Minibinder design against an SDR family oxidoreductase

The starting design is a 76-residue helical minibinder set against an SDR family oxidoreductase from the Terrabacteria group. Its second and third helices, and the loop joining them, rest mostly on target loops. All structures here are computer models, and binding effects are predicted from them, not measured.

Starting binder: RTFEEIFNESLQAYYDAGGEGDSDEEMEAKLRDLVFDEYFKDIREEYDGDPLDQDDMEKYYRQFKKQFKKYMEKRR

Target: MTNIIIFGASRGLGAGLAEGVPQVGDTVWLVSRGRPRQLEAADGITRHWLQVDLAQETAADEIGRALGNTPLDVLIYNAGIWENSAFSSRYQFEAVTAAENQRILTVNLLSAVHCLHALVPNVRQSASGKIILIGSTSGLENVRAPEVAYNASKFGLRGVAHALRENLRADHVAVTCLNPGSLNTSTPLAAGAEAAGRAQPDCIPLADMVAIVRCLIQLSPYTCVKEMDIPAMLDVHV

Folding the sequences together gives this model.
């Protein structure tokens, strides 16, 4: 029986983790603005939706109150957004407004810190707590991408993981930053890694991310994976 | 509309705007902007103007790269 919370759970990697990581008998809290797809599945997994906008100052308090004293074994922070002009020839650092920069840094980084602040007491109750922050290869040195707020936030998550580990070492809580590259979020998880790989050979299958996360969850309380850089096999930029 | 339909419409708009003579890199950049403007317009209306999540942006960028590579291979 594992208690899991997943932030950014309604789409993409977060939806894939919400589908593939839990096992029969587990309880999962799904934090997202949009409704998760498998909320009512009859698969022996108890799911709670916390409809929260992580851009709001009240988000961490709302989530902390909803969880109360419930023990948490696994916390996965996957929420993130890009600049509206990301991947566009129109991206200009000076054109991104202060309000947009603030929203990006709040969702990707500040709310991660605030939600961790609210929920670390719940994770400390676990005999083998796991905190997994979803970074990006954009948070690594020598990535040649111009998007300042997104990239800064993903570097920042690595810093959060390293510092939080220093705070939680005695509690046997493993704090990991996963830095994936390009993901295949189009092929359904159920199709498996081979089908996803054939459909998008330059992308990481969701099944492989699920396998990595489940591996981290199953490790003993005596081992901490600090970081894992996970480029797609054929990526030439990381 | 599908991503491929938007790509083909944007390709026509690119040439209607006088795109002949661009380098492959210039064409890719201009066409990417046309496709993203059109595709994200429909998506943003559905999501009430909220920013797309990080995976949506990356997904659509990868779809564009795939369609562009396929088109460029057919031209040659």
């Amino acid at each position: 029986m594992t208690n899991i919370i997943i932030f950014g759970a309604s789409r993409g990697l977060g939806a894939g983790l919400a589908e593939g990581v839990p096992q029969v008998g587990d309880t999962v809290w799904l934090v997202s603005r949009g409704r998760p797809r498998q909320l009512e599945a009859a698969d022996g997994i108890t799911r709670h939706w916390l409809q929260v906008d992580l851009a709001q100052e009240t988000a961490a308090d709302e989530i902390g109150r909803a969880l109360g004293n419930t023990p948490l074994d696994v916390l996965i922070y996957n929420a993130g957004i890009w600049e509206n002009s990301a991947f566009s020839s129109r991206y200009q650092f000076e054109a991104v407004t202060a309000a947009e920069n603030q929203r990006i840094l709040t969702v990707n980084l500040l709310s991660a810190v605030h939600c961790l602040h609210a929920l670390v007491p719940n994770v400390r109750q676990s005999a083998s707590g796991k905190i997994i922050l979803i970074g990006s290869t954009s948070g690594l040195e020598n990535v040649r991408a111009p998007e300042v707020a997104y990239n800064a936030s993903k570097f920042g998550l690595r810093g959060v993981a390293h510092a939080l580990r220093e705070n939680l070492r005695a509690d046997h809580v493993a704090v990991t930053c996963l830095n994936p590259g390009s993901l295949n979020t189009s092929t359904p998880l159920a199709a498996g890694a081979e089908a996803a790989g054939r459909a998008q050979p330059d992308c990481i299958p969701l099944a492989d991310m699920v396998a990595i996360v489940r591996c981290l969850i199953q490790l003993s309380p005596y081992t901490c994976v600090k970081e894992m850089d996970i480029p797609a096999m054929l990526d030439v930029h990381v | 509309r599908t991503f491929e339909e938007i790509f083909n419409e944007s390709l026509q708009a690119y040439y209607d705007a006088g795109g002949e003579g661009d380098s492959d890199e210039e064409m890719e950049a201009k066409l990417r902007d046309l496709v993203f403007d059109e595709y994200f317009k429909d998506i943003r209306e559905e999501y009430d103007g909220d920013p797309l999540d990080q995976d949506d942006m990356e997904k659509y960028y990868r779809q564009f790269k795939k369609q562009f590579k396929k088109y460029m291979e057919k031209r040659r």

Binder helix 2 lies along target F87 to R90, and the acidic loop faces target R11 and R33. Helix 3 reaches into the site lined by target G80, W82 and Y150. Each variant mutates the current lead, initially this design.

The first variant combines Q54Y and R62K. Binder Q54 hydrogen-bonds to target Y150, K154 and the backbone at N78, G80 and W82, while R62 pairs with target D202. Introducing these mutations sharply decreases predicted affinity. No reliable pose emerges; tyrosine may be too bulky for glutamine's polar niche, though the lysine could contribute.

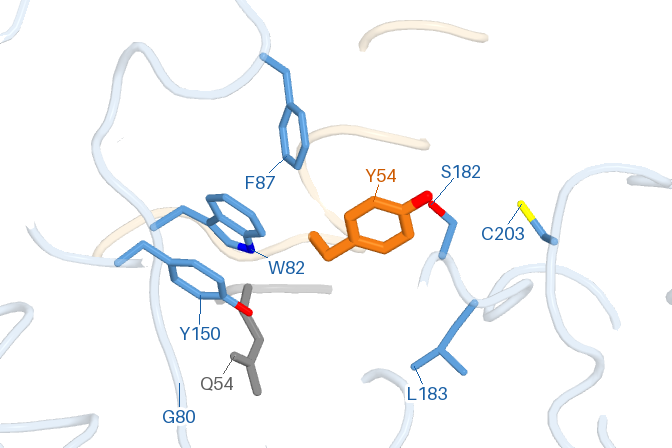
Q54Y near target G80, W82 and Y150, with the old side chain gray, the new one orange and target residues blue. Only one of the repeated predictions is pictured each time, with dashes for its possible hydrogen bonds; the text goes by what most predictions agree on, which may be fewer bonds.

Q54R and M57Y alter that glutamine and a methionine resting on target W82, A86 and F87. This variant looks like a much worse binder than the current lead in the model. Its placement is uncertain, and arginine would plausibly be repelled by target K154.

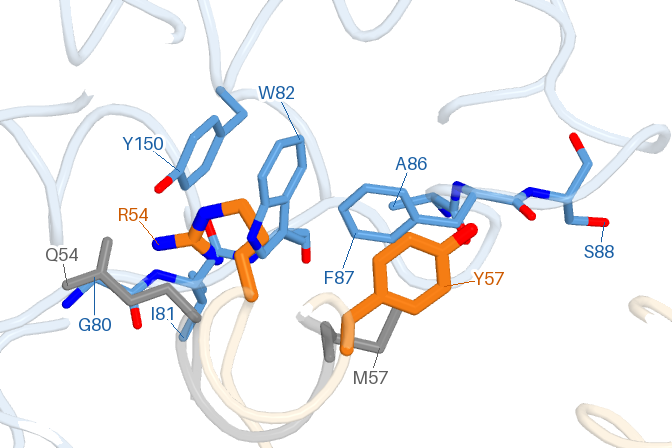
Q54R and M57Y laid onto the earlier design's pose, near target W82, F87 and Y150.

Y47E removes a loop tyrosine that touches and hydrogen-bonds to target R11, while Q54Y again replaces the glutamine. The predicted verdict is a severely impaired binder. With no dependable pose to inspect, suspicion falls on the recurring change at 54.

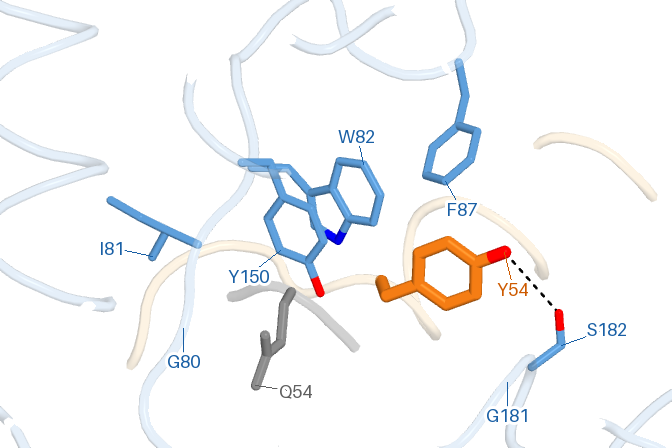
Q54Y near target G80, W82 and Y150.

Q54S and E58V shorten two helix 3 residues that both hydrogen-bond to target Y150. Introducing them greatly lowers predicted affinity. The binder again finds no convincing position, and serine is probably too short to span glutamine's partners.

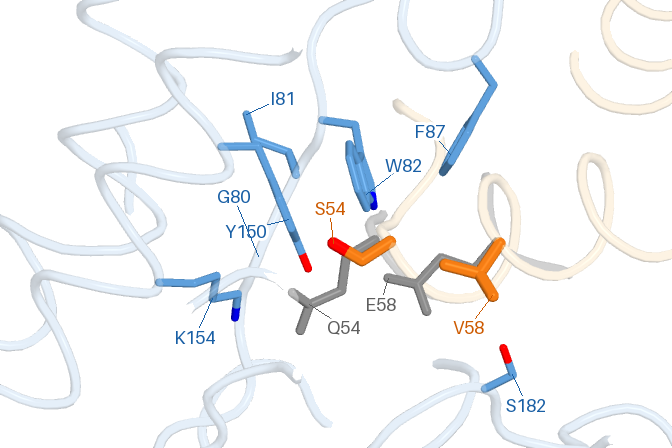
Q54S and E58V near target W82, Y150 and K154.

P51E replaces a loop proline that only grazes target I81, N84 and R103, and M57Y replaces the methionine on target W82, A86 and F87. This variant is predicted to bind far better and becomes the current lead. E51 forms salt bridges with target R33 and R103, despite lying near the binder's own D53. Y57 keeps methionine's contacts and adds target N84. Charge pairing and broader packing may both help.

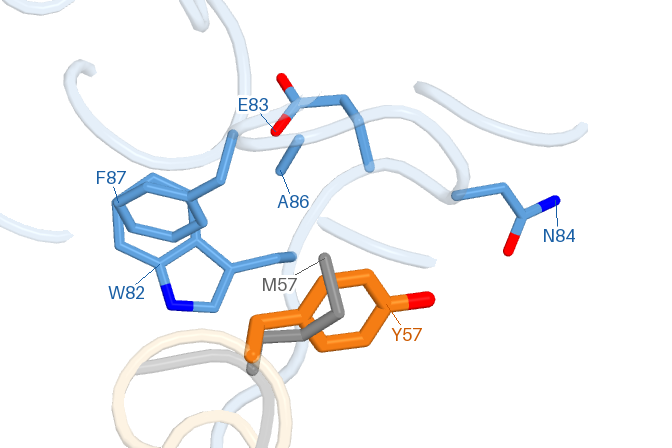
M57Y near target W82, N84, A86 and F87.

Next come D33E and R62Y. Binder D33 hydrogen-bonds to target S89 and pairs with R90, while R62 now bonds to the backbone of target L183. The predicted verdict is a badly impaired binder. E33 keeps R90 but loses S89, and Y62 trades its bond for contact with target Q200. Glutamate may be too long to serve both of aspartate's partners.

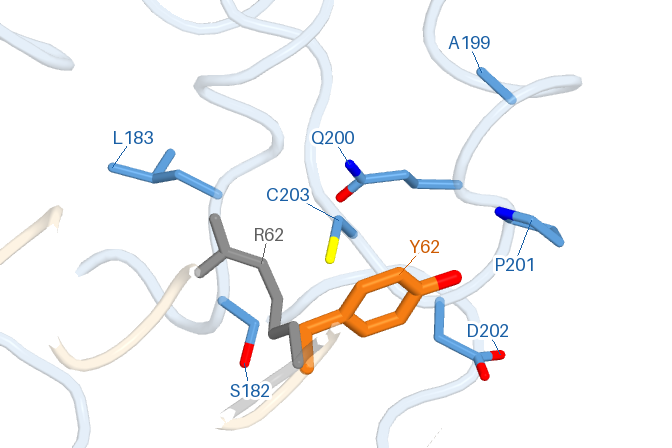
R62Y near target L183, Q200 and C203.

Y47W enlarges the ring on target R11, and R62N shortens the arginine at target L183 and C203. Introducing them leaves predicted affinity about unchanged, so neither is kept. W47 still meets R11 and N62 still meets C203, suggesting that the L183 bond is dispensable.

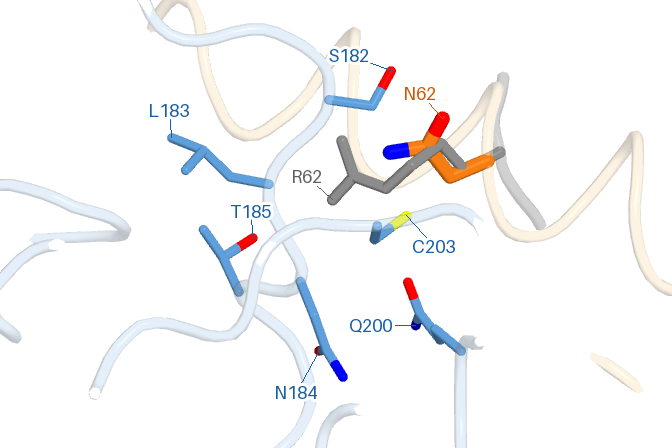
R62N near target L183 and C203.

D37E lengthens an aspartate paired with target R90, and Y57M removes the ring on target W82 and F87. This variant looks like a worse binder than the current lead in the model. E37 makes no lasting contact, whereas M57 touches the same residues as tyrosine. The lost salt bridge or a thinner packing surface could be responsible.

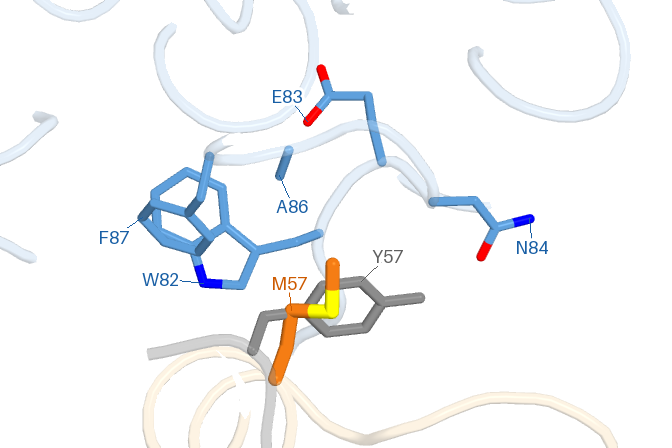
Y57M near target W82, N84 and F87.

R32Y and F36L alter helix 2, where R32 bonds to the backbone of target F87 and F36 lies against target S85 and S88. The predicted verdict is an impaired binder. Y32 merely leans on S88, L36 hardly reaches the target, and binder D33 loses target S89. The helix seems to loosen its hold on this loop.

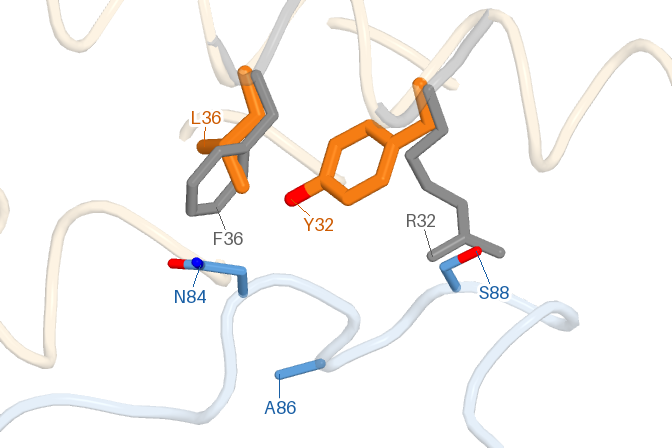
R32Y and F36L near target N84, A86 and S88, with the old binder laid onto the new pose.

F36H changes the same phenylalanine, and E58P replaces a glutamate bonded to target W82 and Y150. Introducing them increases predicted affinity, and both join the current lead. H36 stays against target S88 and adds a hydrogen bond to the A86 backbone. P58 gives up its predecessor's bonds but still contacts target W82 and F87. A polar ring may suit the exposed backbone, and proline is often tolerated early in a helix, but their contributions cannot be separated.

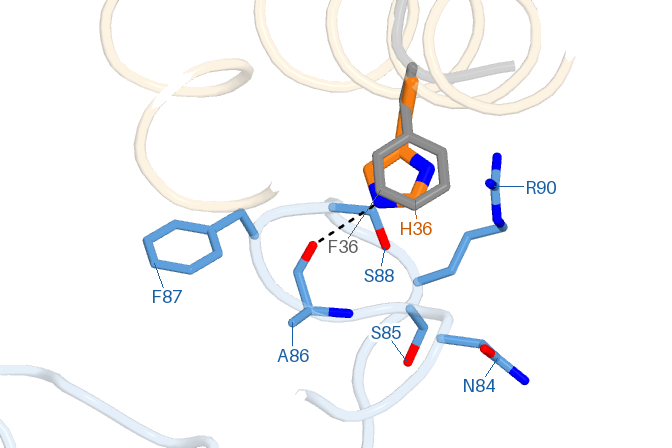
F36H near target S85, A86 and S88.

R32D reverses the charge of an arginine bonded to the target backbone at F87 and S88, and Y60M replaces a ring touching target F87. This variant looks like a far worse binder than the current lead in the model. D32 bonds to target S89, which binder D33 loses, and M60 scarcely reaches F87. The neighboring aspartates may compete for the serine.

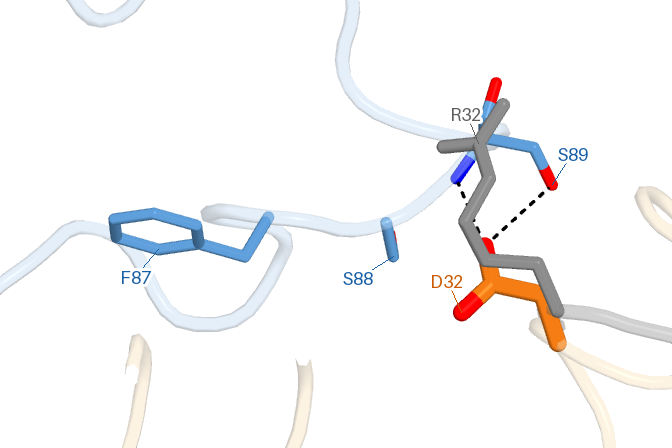
R32D near target F87, S88 and S89.

Q54H and Y57M replace the glutamine bonded to target Y150 and K154 and the tyrosine on target W82 and F87. The predicted verdict is a severely impaired binder. M57 keeps its neighbors, and H54 bonds to target N78 but to neither Y150 nor K154. Histidine apparently cannot reproduce the amide's geometry.

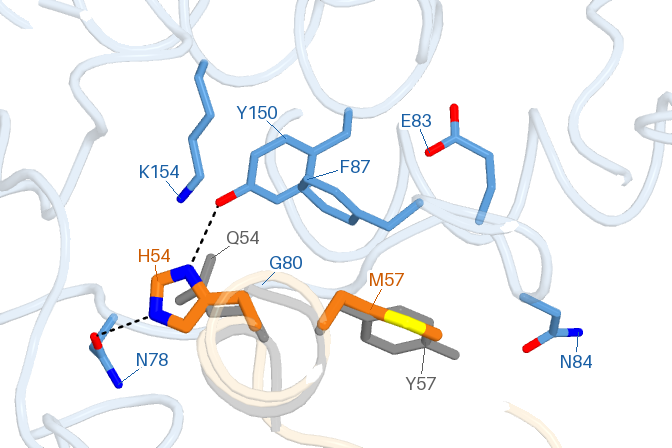
Q54H and Y57M near target N78, F87, Y150 and K154.

L52P changes a loop residue that only brushes target R11, G80 and I81, while K59E reverses a lysine bonded to target S186. Introducing them leaves predicted affinity essentially unchanged, and the lead stands. Both new residues make only glancing contact, so these positions appear peripheral.

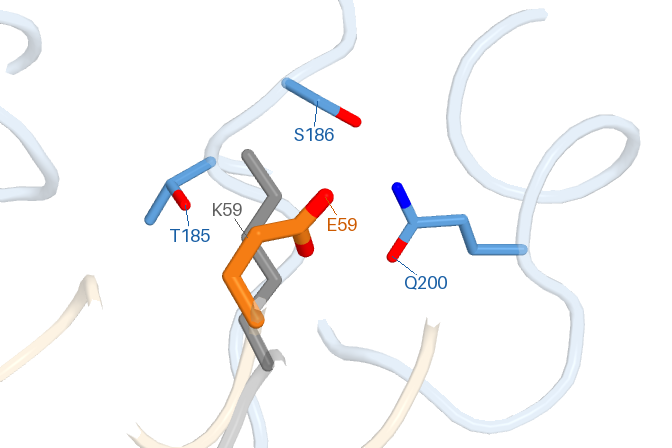
K59E near target T185, S186 and Q200.

R62H replaces the arginine at target L183 and C203, and Q63L a glutamine with no steady contact. In the model this variant looks neither better nor worse than the current lead, which is retained. H62 touches target Q200 and C203, and L63 skims Q200. Again the L183 bond seems unnecessary.

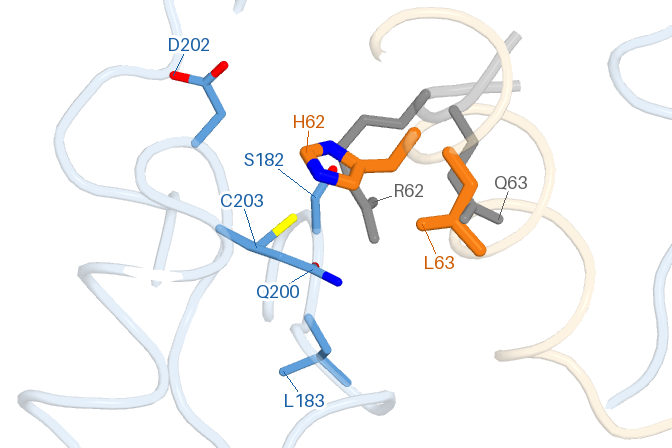
R62H and Q63L near target L183, Q200 and C203.

D37W replaces the aspartate paired with target R90, and G49Q a loop glycine just reaching target R33. The predicted verdict is an impaired binder. W37 finds no stable partner, Q49 adds little, and binder D33 also loses its salt bridge to R90. Leaving that arginine unpaired is a likely cost.

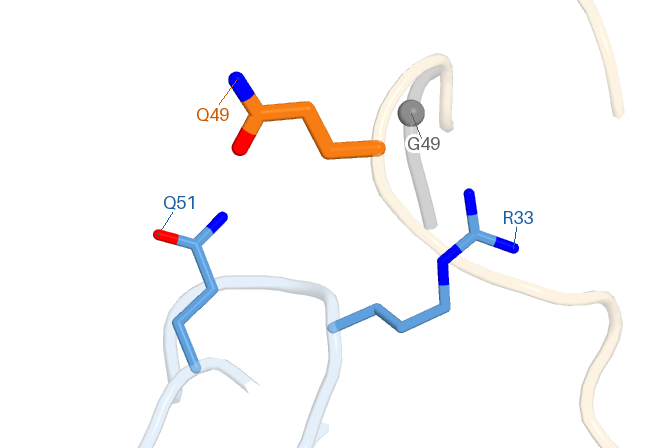
G49Q near target R33 and Q51.

D33E and Y57M revisit the aspartate at target S89 and R90 and the tyrosine on target W82 and F87. Introducing them greatly decreases predicted affinity. M57 keeps the same partners, while E33 once more holds R90 and loses S89. The repeat supports aspartate at 33, without isolating its effect.

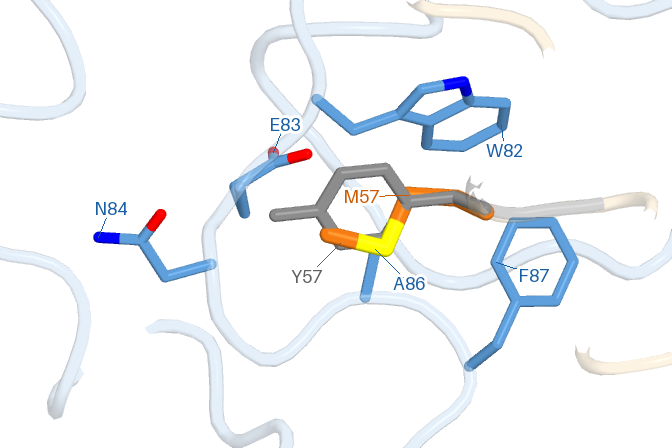
Y57M near target W82, A86 and F87.

Y57M and P58E restore the starting residues at two positions touching target W82 and F87. This variant looks like a worse binder than the current lead in the model. E58 regains its bonds to target W82 and Y150, M57 keeps tyrosine's neighbors, and binder H36 shifts its bond from target A86 to N84. These contacts do not readily explain the decline.

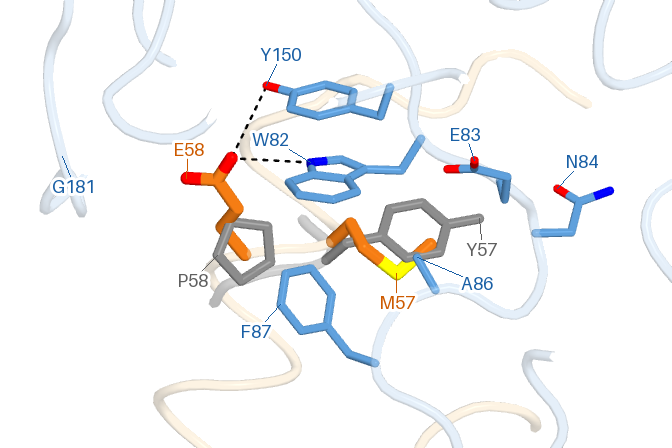
Y57M and P58E near target W82, F87 and Y150.

D53E lengthens a loop aspartate against target R11, and Q54Y replaces the glutamine bonded to target Y150 and K154. The predicted verdict is a badly impaired binder. E53 adds contact with target G12, while Y54 bonds to target N78 and loses Y150 and K154. As with histidine, a ring seems a poor substitute for the amide.

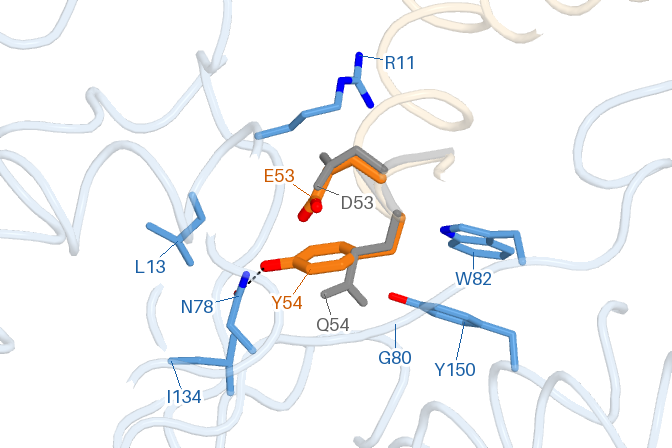
Q54Y and D53E near target R11, N78, G80 and Y150.

The best design overall carries F36H, P51E, M57Y and E58P. Its interface is confidently modelled, and it is predicted to bind far better than the start.

Final binder: RTFEEIFNESLQAYYDAGGEGDSDEEMEAKLRDLVHDEYFKDIREEYDGDELDQDDYPKYYRQFKKQFKKYMEKRR

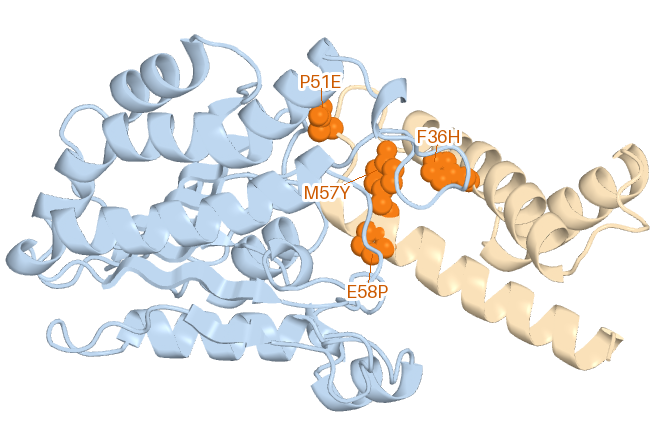
The final complex, with the target pale blue, the binder pale orange and side chains that differ from the start as orange spheres.

The predictions favor glutamine at binder position 54, reaching target Y150, K154 and the N78 backbone. Every variant with a ring, an arginine or a serine there fares far worse, though always alongside another mutation. Around target W82 and F87 they favor tyrosine at binder 57 and proline at 58, with Y60 and Y61 also covering F87; every return to methionine at 57 accompanies a decline. The basic patch of target R11, R33 and R103 suits acidic binder residues, notably E51 and D56.

Along target A86 to R90, the models favor arginine at binder 32 and histidine at 36 for backbone hydrogen bonds, and short aspartates at 33 and 37. Lengthening either aspartate, or replacing R32 with an acid or a ring, is best avoided. Binder positions 47, 52, 59, 62 and 63 appear more forgiving, each accepting some substitution with little predicted effect.